Nanobody substitutions against an Anaerovibrio DUF2268 domain-containing protein

Target, the DUF2268 domain-containing protein: MMFTCNIDSFLENELVKIRGYFYKLMANFPNDSFEKMLGERKEWLPLIYMSDEVIVIPKGNGPFDKQLGKSIKKGYSVFIYHEAVKEYCCKFHLENEYESALSMVLAHEYFHSIHRIWDEKAYLQDASPRKGISMERKHQLTESLADYFAFSWLSSHEGSDYMAVAKHRKGLWKEYAPANWPYSSALVFVNSPEIFFEILRLLKSNPAMAYRKLSS

Starting nanobody (VHH): QVQLVESGGGLVQPGGSLRLSCAASGFTFEIHYMTWVRQAPGKGPEWIATIDDVSDTYYADSTKGRFTISRDNAKNTLYLQMTSLKPEDTALYYCARQDSGSGAEGFYGYRGPGTQVTVSS

Predicted complex (target, then binder):
């Protein structure tokens, strides 16, 4: 596989806006832990790589069979698998919304990068091997938080391509919820946004309760 | 196509040592977190250890100090060095690629068939 260190000026500008939106969102729901952590890194942005790789997703319950993005620890980097995003747009008739779909993926991976900085133990470790919090449920929580953030970012753009992509993503959550698609748990946050912030507050101190909040 | 193939399991006496290997192919190994999981008969899967893309390591309390996870990115291989083995360590050991990000499925989206470790006299 080849990593390309191509930085699209669109994505760099979007990342600055996404960071600004993140701060605005968190300020409406004050959380000392996030604000103090981000205070040292409030100007920080991940490195963006536009990757030519196509990563086929193993058997799953979702609507698409290729990975769209990834966040890694090295350099706190995010990868955008742009060929997979093009294919995604083609499959779901979003060809005219390609930049907004890229922005969706970028916002999702940005949130993962922040989450990794904020609480790497909760991000990586099983909360309790003997108490039944599976790594699958941890994945469900982690991905649904990031997907909701991306949805919220897109939804903040009234009457735009972004809104079209947001509505599309929410539609997929609804369609694939019966199949237990992990990302469909983001519907909890659409219906009750306060649960999103409560979970973020609980992630370090009481992960088991955070999982219960997602299930309710 | 993604493949993970474990090896190095077997029968060992209590107090013994084994080194497990996991050969990976079909994906960019070095950017993925890699994980060892075990499953004893009649029990659910148990996370053992994870090594991230910068080779930082994380261990379950049950095996901390006895097991060492490592990786060789040039050989696309994950390792688990096990020492001071106990009968409670008897299980099927899997390596797994930790998947995350947009479009990813399951925390252990790909895993191998496993290698059996049996600790008994």
């Amino acid at each position: 596989m080849m990593f390309t260190c191509n930085i699209d000026s669109f994505l760099e500008n979007e990342l600055v806006k996404i960071r600004g939106y993140f701060y605005k969102l968190m300020a409406n729901f004050p959380n000392d832990s996030f604000e103090k952590m981000l205070g040292e890194r409030k100007e920080w942005l991940p490195l963006i790589y536009m990757s030519d790789e196509v990563i086929v997703i193993p058997k799953g319950n979702g609507p698409f069979d290729k990975q769209l993005g990834k966040s890694i620890k090295k350099g706190y980097s995010v990868f955008i698998y742009h060929e997979a995003v093009k294919e995604y747009c083609c499959k779901f008739h979003l060809e005219n919304e390609y930049e907004s779909a890229l922005s969706m993926v970028l916002a999702h991976e940005y949130f993962h990068s922040i989450h990794r900085i904020w609480d790497e133990k909760a991000y990586l470790q099983d909360a309790s091997p003997r108490k039944g919090i599976s790594m699958e449920r941890k994945h469900q929580l982690t991905e649904s938080l990031a997907d909701y953030f991306a949805f919220s970012w897109l939804s903040s753009h009234e009457g735009s391509d972004y809104m079209a992509v947001a509505k599309h993503r929410k539609g997929l959550w609804k369609e694939y919820a019966p199949a237990n698609w992990p990302y469909s748990s983001a519907l909890v946050f659409v219906n009750s946004p306060e649960i999103f912030f409560e979970i973020l507050r609980l992630l370090k101190s009481n992960p088991a309760m955070a999982y219960r909040k997602l299930s309710s | 196509q993604v493949q993970l193939v474990e090896s190095g399991g077997g029968l060992v006496q209590p107090g013994g040592s084994l080194r497990l290997s996991c050969a990976a192919s079909g994906f960019t190994f070095e950017i993925h977190y890699m994980t060892w999981v075990r499953q004893a008969p009649g029990k659910g899967p148990e996370w053992i250890a994870t090594i991230d893309d910068v080779s930082d390591t994380y261990y379950a309390d049950s095996t901390k100090g006895r097991f060492t996870i490592s990786r060789d990115n040039a050989k696309n291989t994950l390792y688990l060095q096990m020492t001071s083995l106990k009968p409670e360590d008897t299980a099927l050991y899997y390596c797994a690629r930790q998947d995350s990000g947009s479009g990813a499925e399951g925390f252990y989206g790909y895993r191998g068939p496993g290698t059996q470790v049996t600790v008994s006299s």

Numbering is sequential along each chain, not by an antibody scheme. Every structure and outcome here is a model's prediction, not a laboratory measurement.

The site combines helices, strands and loops. Binder CDR3 residues Ser100 to Ala104 make backbone hydrogen bonds to target Gln67, Leu68, Gly69, His108, Glu109, Glu143 and Tyr183. CDR1 rests against target Lys70 and Ile72, while Asp52 and Asp56 of CDR2 form salt bridges with target Lys73. Each step changes the binder and is compared with the baseline, the best design so far.

Step 1. With p.Thr50Tyr in place, predicted binding is about the same as for the baseline. This CDR2 threonine has no consistent partner, whereas tyrosine reaches target Met135. Other contacts come and go, including loss of the hydrogen bond from binder Tyr58 to target Lys73, so gains and losses may cancel. Thr50 stays.

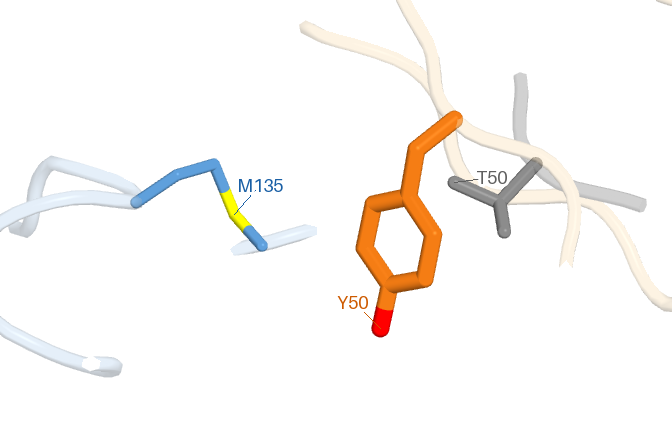
p.Thr50Tyr beside target Met135, with the old side chain gray, the new one orange and target residues blue. The close-ups each come from a single predicted structure, whose polar contacts are dashed; the description keeps to bonds found in a majority of the models.

Step 2. p.Phe107Leu has no appreciable effect on modelled binding. In CDR3, phenylalanine lies against target Met135 and Glu136; leucine keeps Met135 and trades Glu136 for His139. An aromatic ring appears unnecessary here, but the substitution is not kept.

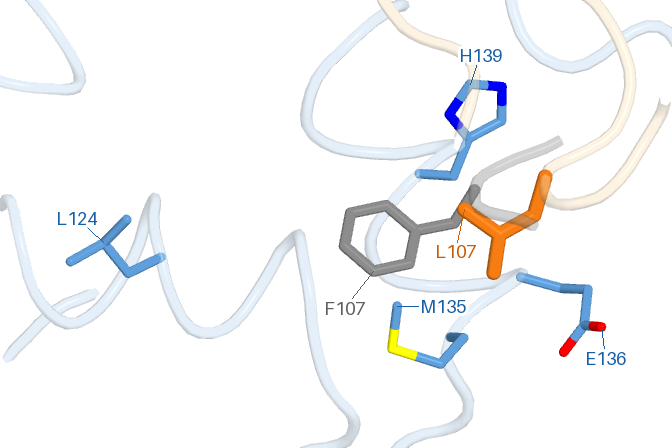
p.Phe107Leu with target Leu124, Met135, Glu136 and His139.

Step 3. Relative to the baseline, p.Tyr33Leu makes the predicted interaction neither stronger nor weaker. Lacking a hydroxyl, leucine gives up this CDR1 position's hydrogen bond to target Arg116 and only grazes Leu124. That bond seems dispensable. The baseline stands.

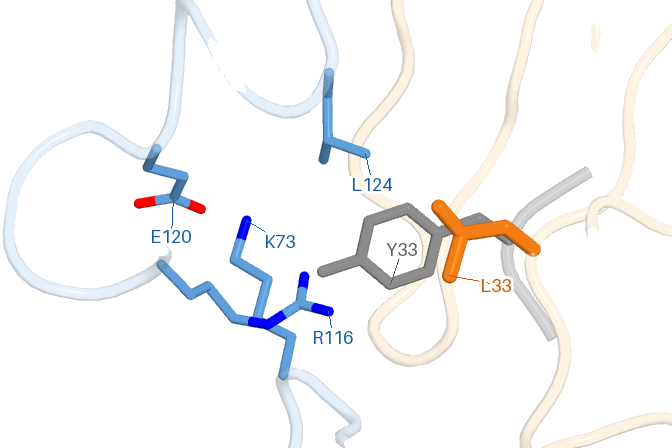
p.Tyr33Leu with target Lys73, Arg116, Glu120 and Leu124.

Step 4 tries p.Glu105Asn; computed binding holds steady. The CDR3 glutamate contacts target Ile57 and Gly60 and hydrogen-bonds to Trp181. The shorter, neutral asparagine instead sits against target Gly62 and bonds to the backbone of Pro58 and Phe64, apparently an even exchange. It is not carried forward.

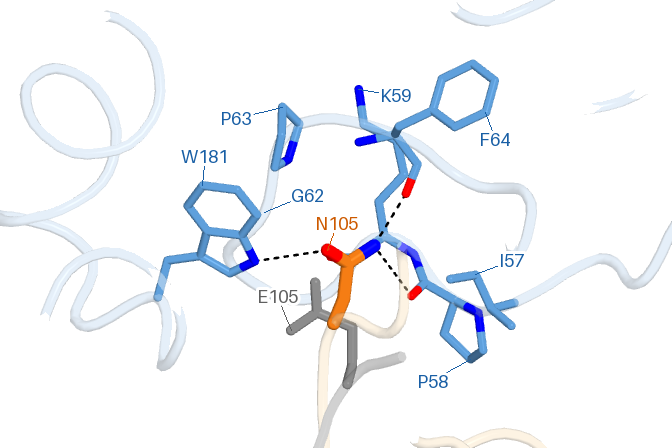
p.Glu105Asn with target Ile57, Pro58, Gly62, Phe64 and Trp181.

Step 5. With p.Ile31Tyr and p.Ala104Val in place, predicted binding is weaker than for the baseline. Beforehand, Ile31 in CDR1 rests on target Lys70 and Ile72, and the Ala104 backbone in CDR3 bonds to target Tyr183. The variant cannot be placed reliably, so it offers no contacts to interpret. Either larger side chain might crowd the interface, and both are dropped.

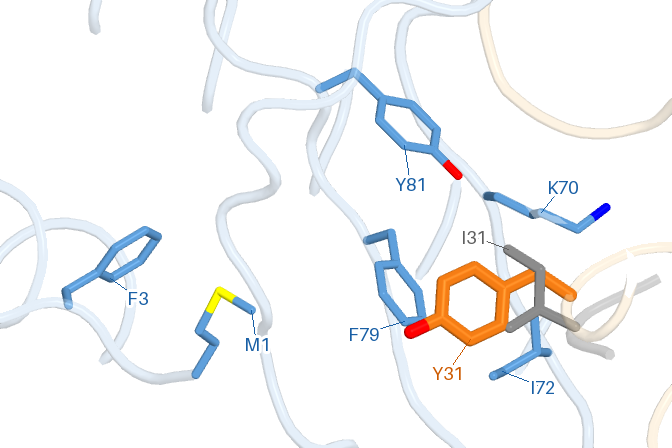
p.Ile31Tyr with target Lys70, Ile72, Phe79 and Tyr81.

Step 6. p.Phe107Ile leaves expected binding essentially unchanged. Isoleucine retains the phenylalanine's contacts with target Met135 and Glu136 and adds His139. This helical surface seems to accept several nonpolar shapes, and the added contact brings no evident benefit. Phe107 stays.

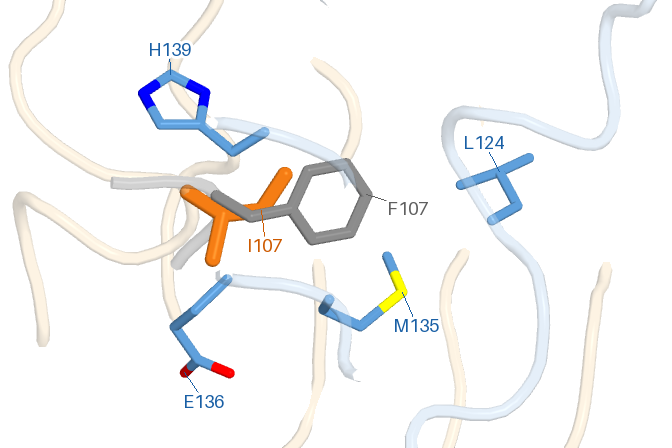
p.Phe107Ile with target Leu124, Met135, Glu136 and His139.

Step 7. Relative to the baseline, p.His32Tyr makes the modelled interaction neither stronger nor weaker. Either ring at this CDR1 position lies against target Lys70, which may explain the tie, although binder Tyr110 gains a hydrogen bond to the target Val56 backbone. The baseline is unchanged.

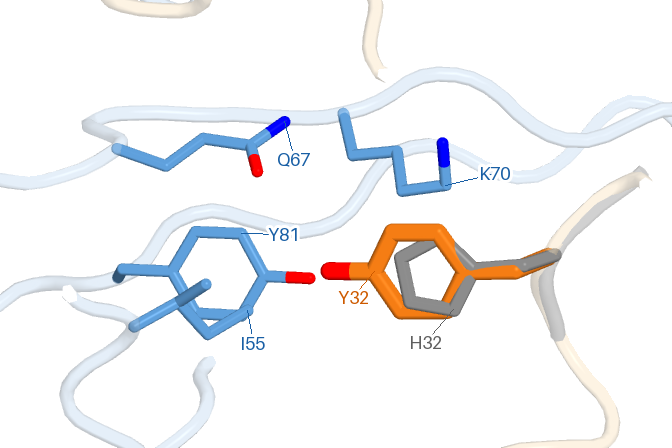
p.His32Tyr with target Ile55, Gln67, Lys70 and Tyr81.

Step 8 tries p.His32Phe with p.Phe107Leu; predicted binding holds steady. Phe32 keeps the contact with target Lys70 and adds Ile55, while Leu107 holds target Met135 but loses Glu136. Leucine alone is neutral in step 2, so Phe32 appears to add little. Neither is kept.

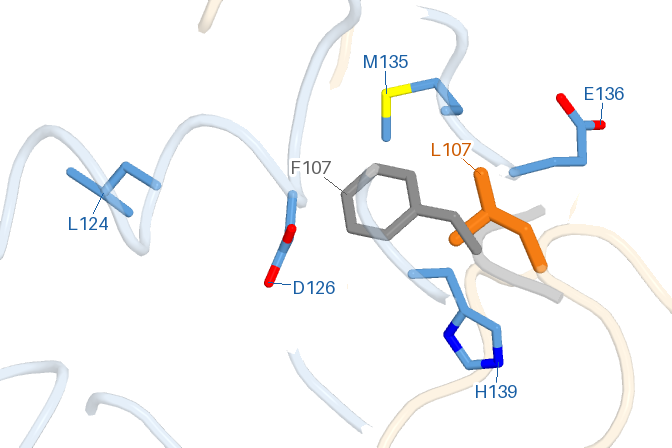
p.Phe107Leu with target Leu124, Asp126, Met135, Glu136 and His139.

Step 9. With p.Ala104Gly in place, computed binding is about the same as for the baseline. The backbone hydrogen bond to target Tyr183 fades to a light touch, and binder Ser102 loses its backbone pairing with target Gly69. Glycine may loosen CDR3, though at no clear cost here. Ala104 stays.

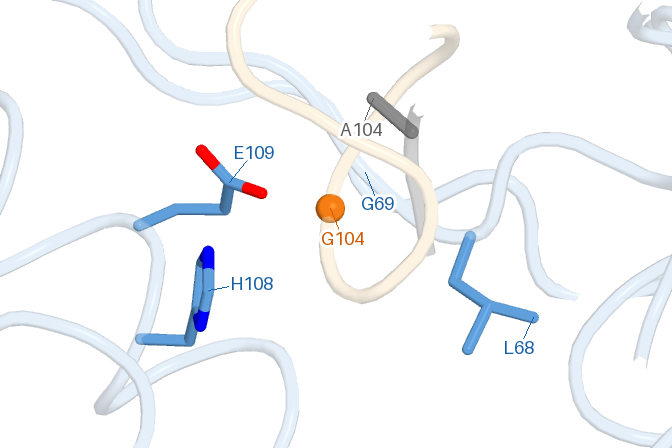
p.Ala104Gly, with the old binder laid onto the new pose, near target Leu68, Gly69, His108 and Glu109.

Step 10. p.Ser100Asp has no real effect on predicted binding. A backbone hydrogen bond to target Gln67 gives way to a salt bridge with Lys70, and binder Asp61 pairs with target Arg130. However, binder Ile31 leaves target Lys70, and binder Ser102 loses contacts with target Leu68 and Gly69, plausibly offsetting the new charge pairs. Ser100 stays.

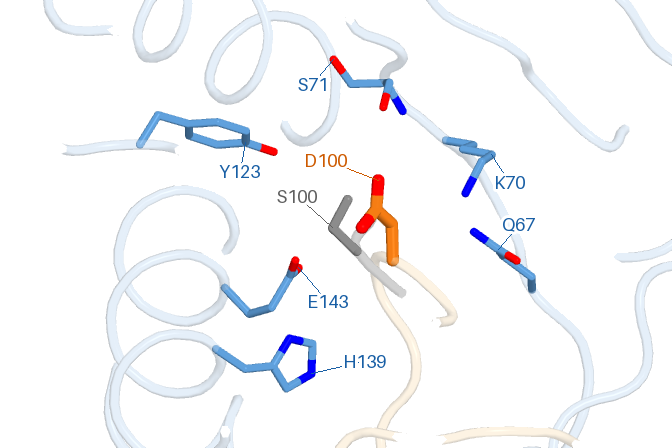
p.Ser100Asp with target Gln67, Lys70, Ser71 and Glu143.

Step 11. Relative to the baseline, p.Gly106Lys with p.Phe107Pro makes the predicted interaction stronger. Gly106 only brushes target His139, and lysine adds similarly light contact with Lys59 and Gly60. Pro107 keeps target Met135 and Glu136 and adds His139. The binder Ala104 backbone gains a hydrogen bond to target His139, and binder Glu105 gains one to the target Gly62 backbone, though binder Ser102 loses some contacts.

Isoleucine reaches the same residues as proline without benefit, so packing alone is an unlikely explanation. Removing a flexible glycine and adding a rigid proline may steady the loop, but this step cannot divide the credit. Both enter the baseline.

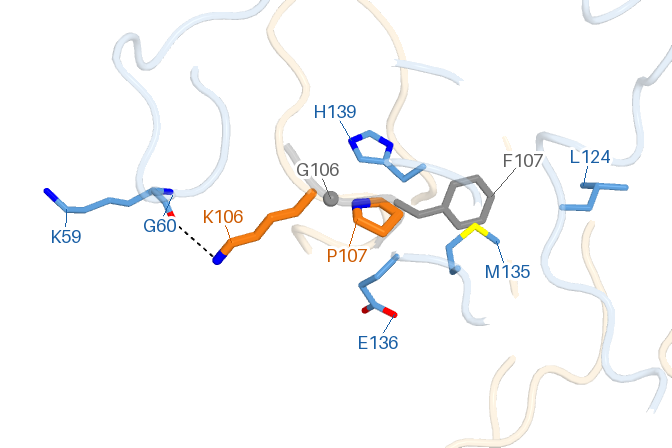
p.Gly106Lys and p.Phe107Pro with target Lys59, Gly60, Met135, Glu136 and His139.

Step 12 tries p.Lys106Ser; modelled binding drops. Serine still grazes target His139 but no longer reaches Lys59 or Gly60, and binder Glu105 stops packing against target Trp181. Contacts gained elsewhere do not compensate. Lysine thus seems to matter despite its light contacts, perhaps by helping to position its neighbour, and it stays.

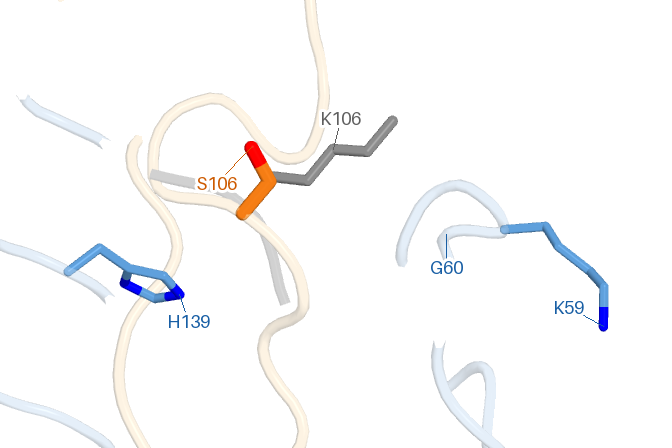
p.Lys106Ser with target Lys59, Gly60 and His139.

Step 13. With p.His32Tyr in place, predicted binding is stronger than for the baseline. Tyrosine rests on target Lys70 just as histidine does, so the contacts do not explain the gain. The same substitution is neutral in step 7, suggesting that its value depends on the altered CDR3. Tyr32 joins Lys106 and Pro107 in the baseline.

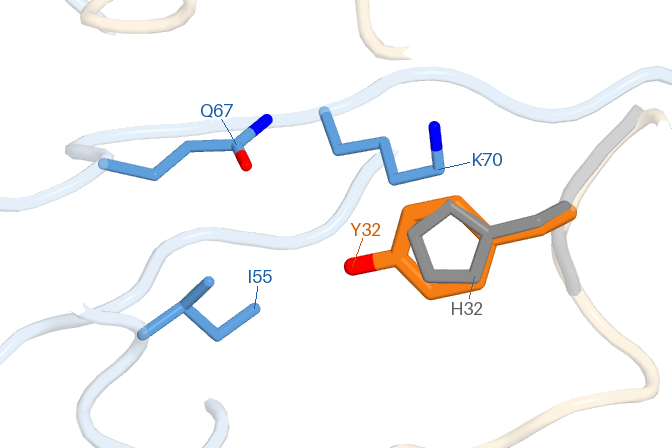
p.His32Tyr with target Ile55, Gln67 and Lys70.

Step 14. p.Ala104Gly with p.Glu105Asp weakens computed binding. Gly104 keeps the backbone hydrogen bonds to target His139 and Tyr183. Asp105 still bonds to target Trp181 and the Asn61 and Gly62 backbone, but loses the bond to His139 and lies against Gly60 instead of Ile57 and Trp181. Binder Ser102 also loses packing against target His108, and binder Lys106 a bond to the target Lys59 backbone. Either substitution could be responsible, and the pair is dropped.

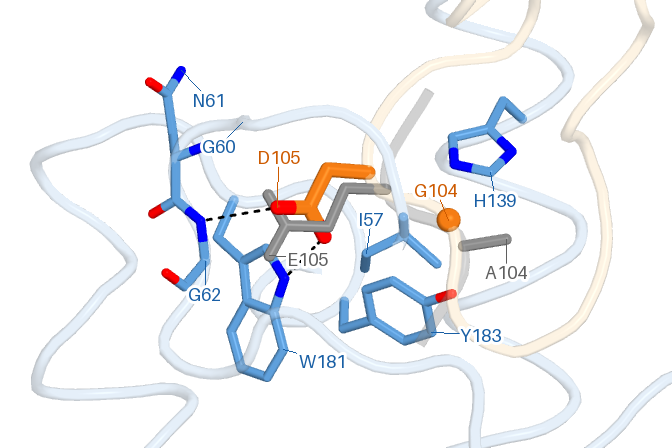
p.Ala104Gly and p.Glu105Asp with target Ile57, Gly60, Gly62, His139, Trp181 and Tyr183.

Step 15. Relative to the baseline, p.Glu105Tyr makes the predicted interaction much weaker. The ring settles against target Gly60, Asn61 and Pro182, giving up glutamate's hydrogen bonds to Trp181 and the Asn61 and Gly62 backbone, along with its packing against Ile57 and Trp181. This spot probably needs a compact polar group, which a bulky ring cannot imitate. Glu105 stays.

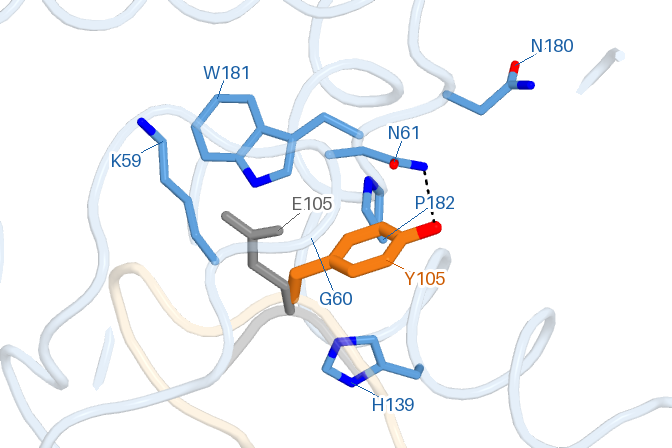
p.Glu105Tyr with target Gly60, Asn61, His139, Trp181 and Pro182.

Step 16 tries p.Glu105Asp alone; predicted binding rises. Aspartate keeps the contact with target Ile57 and the hydrogen bonds to Trp181 and the Gly62 backbone, while shedding glutamate's other contacts. The contacts alone do not explain the gain; a shorter side chain may give up less freedom on binding. The result points to Gly104 as the liability in step 14, at least beside Asp105, although the starting loop tolerates it. Asp105 is carried forward.

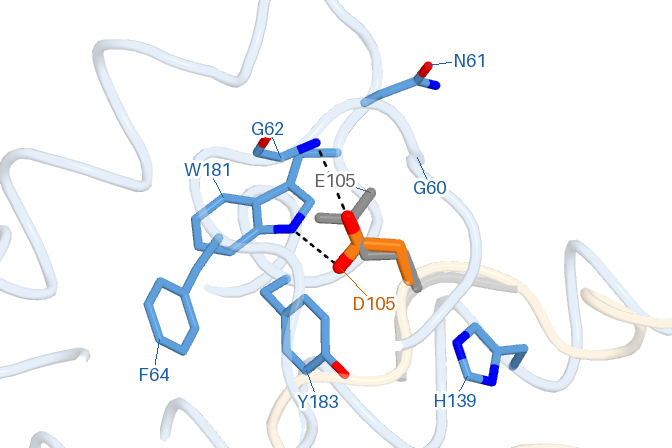
p.Glu105Asp with target Gly60, Asn61, Gly62, His139 and Trp181.

The best design carries p.His32Tyr, p.Glu105Asp, p.Gly106Lys and p.Phe107Pro. Its predicted binding is far stronger than that of the starting nanobody, and its interface is modelled with confidence.

Final nanobody: QVQLVESGGGLVQPGGSLRLSCAASGFTFEIYYMTWVRQAPGKGPEWIATIDDVSDTYYADSTKGRFTISRDNAKNTLYLQMTSLKPEDTALYYCARQDSGSGADKPYGYRGPGTQVTVSS

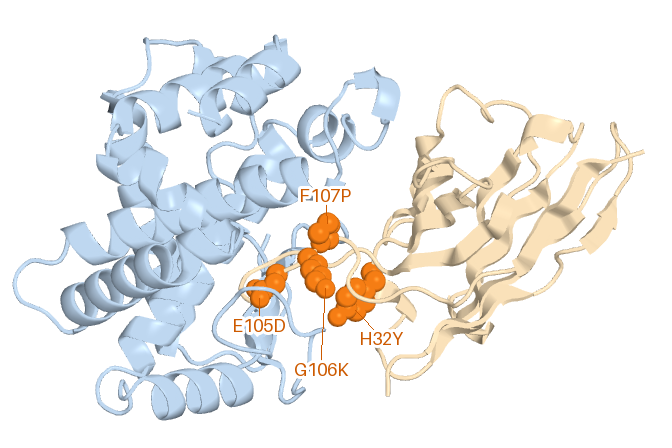
The whole final complex, target pale blue and binder pale orange, with side chains that differ from the start as orange spheres.

For this target, the predictions favor a CDR3 whose small residues at 100 to 104 offer backbone hydrogen bonds to target Gln67 through Gly69, His108, Glu109, His139, Glu143 and Tyr183. Binder position 105 does best with a short acidic side chain facing target Gly62 and Trp181, followed by lysine at 106 together with proline at 107, which lies against the helix bearing target Met135. With that loop, tyrosine is favored at binder position 32, against target Lys70. Binder Asp52 and Asp56 still pair with target Lys73, though no step tests them.

The predictions argue most strongly against tyrosine at binder position 105, and also against serine in place of Lys106, Gly104 beside Asp105, and enlarging positions 31 and 104 together. Extra contacts from Tyr50, Asp100 or Ile107 bring no predicted gain alone, which suggests that the fit of the whole loop matters more than simply touching more of the target.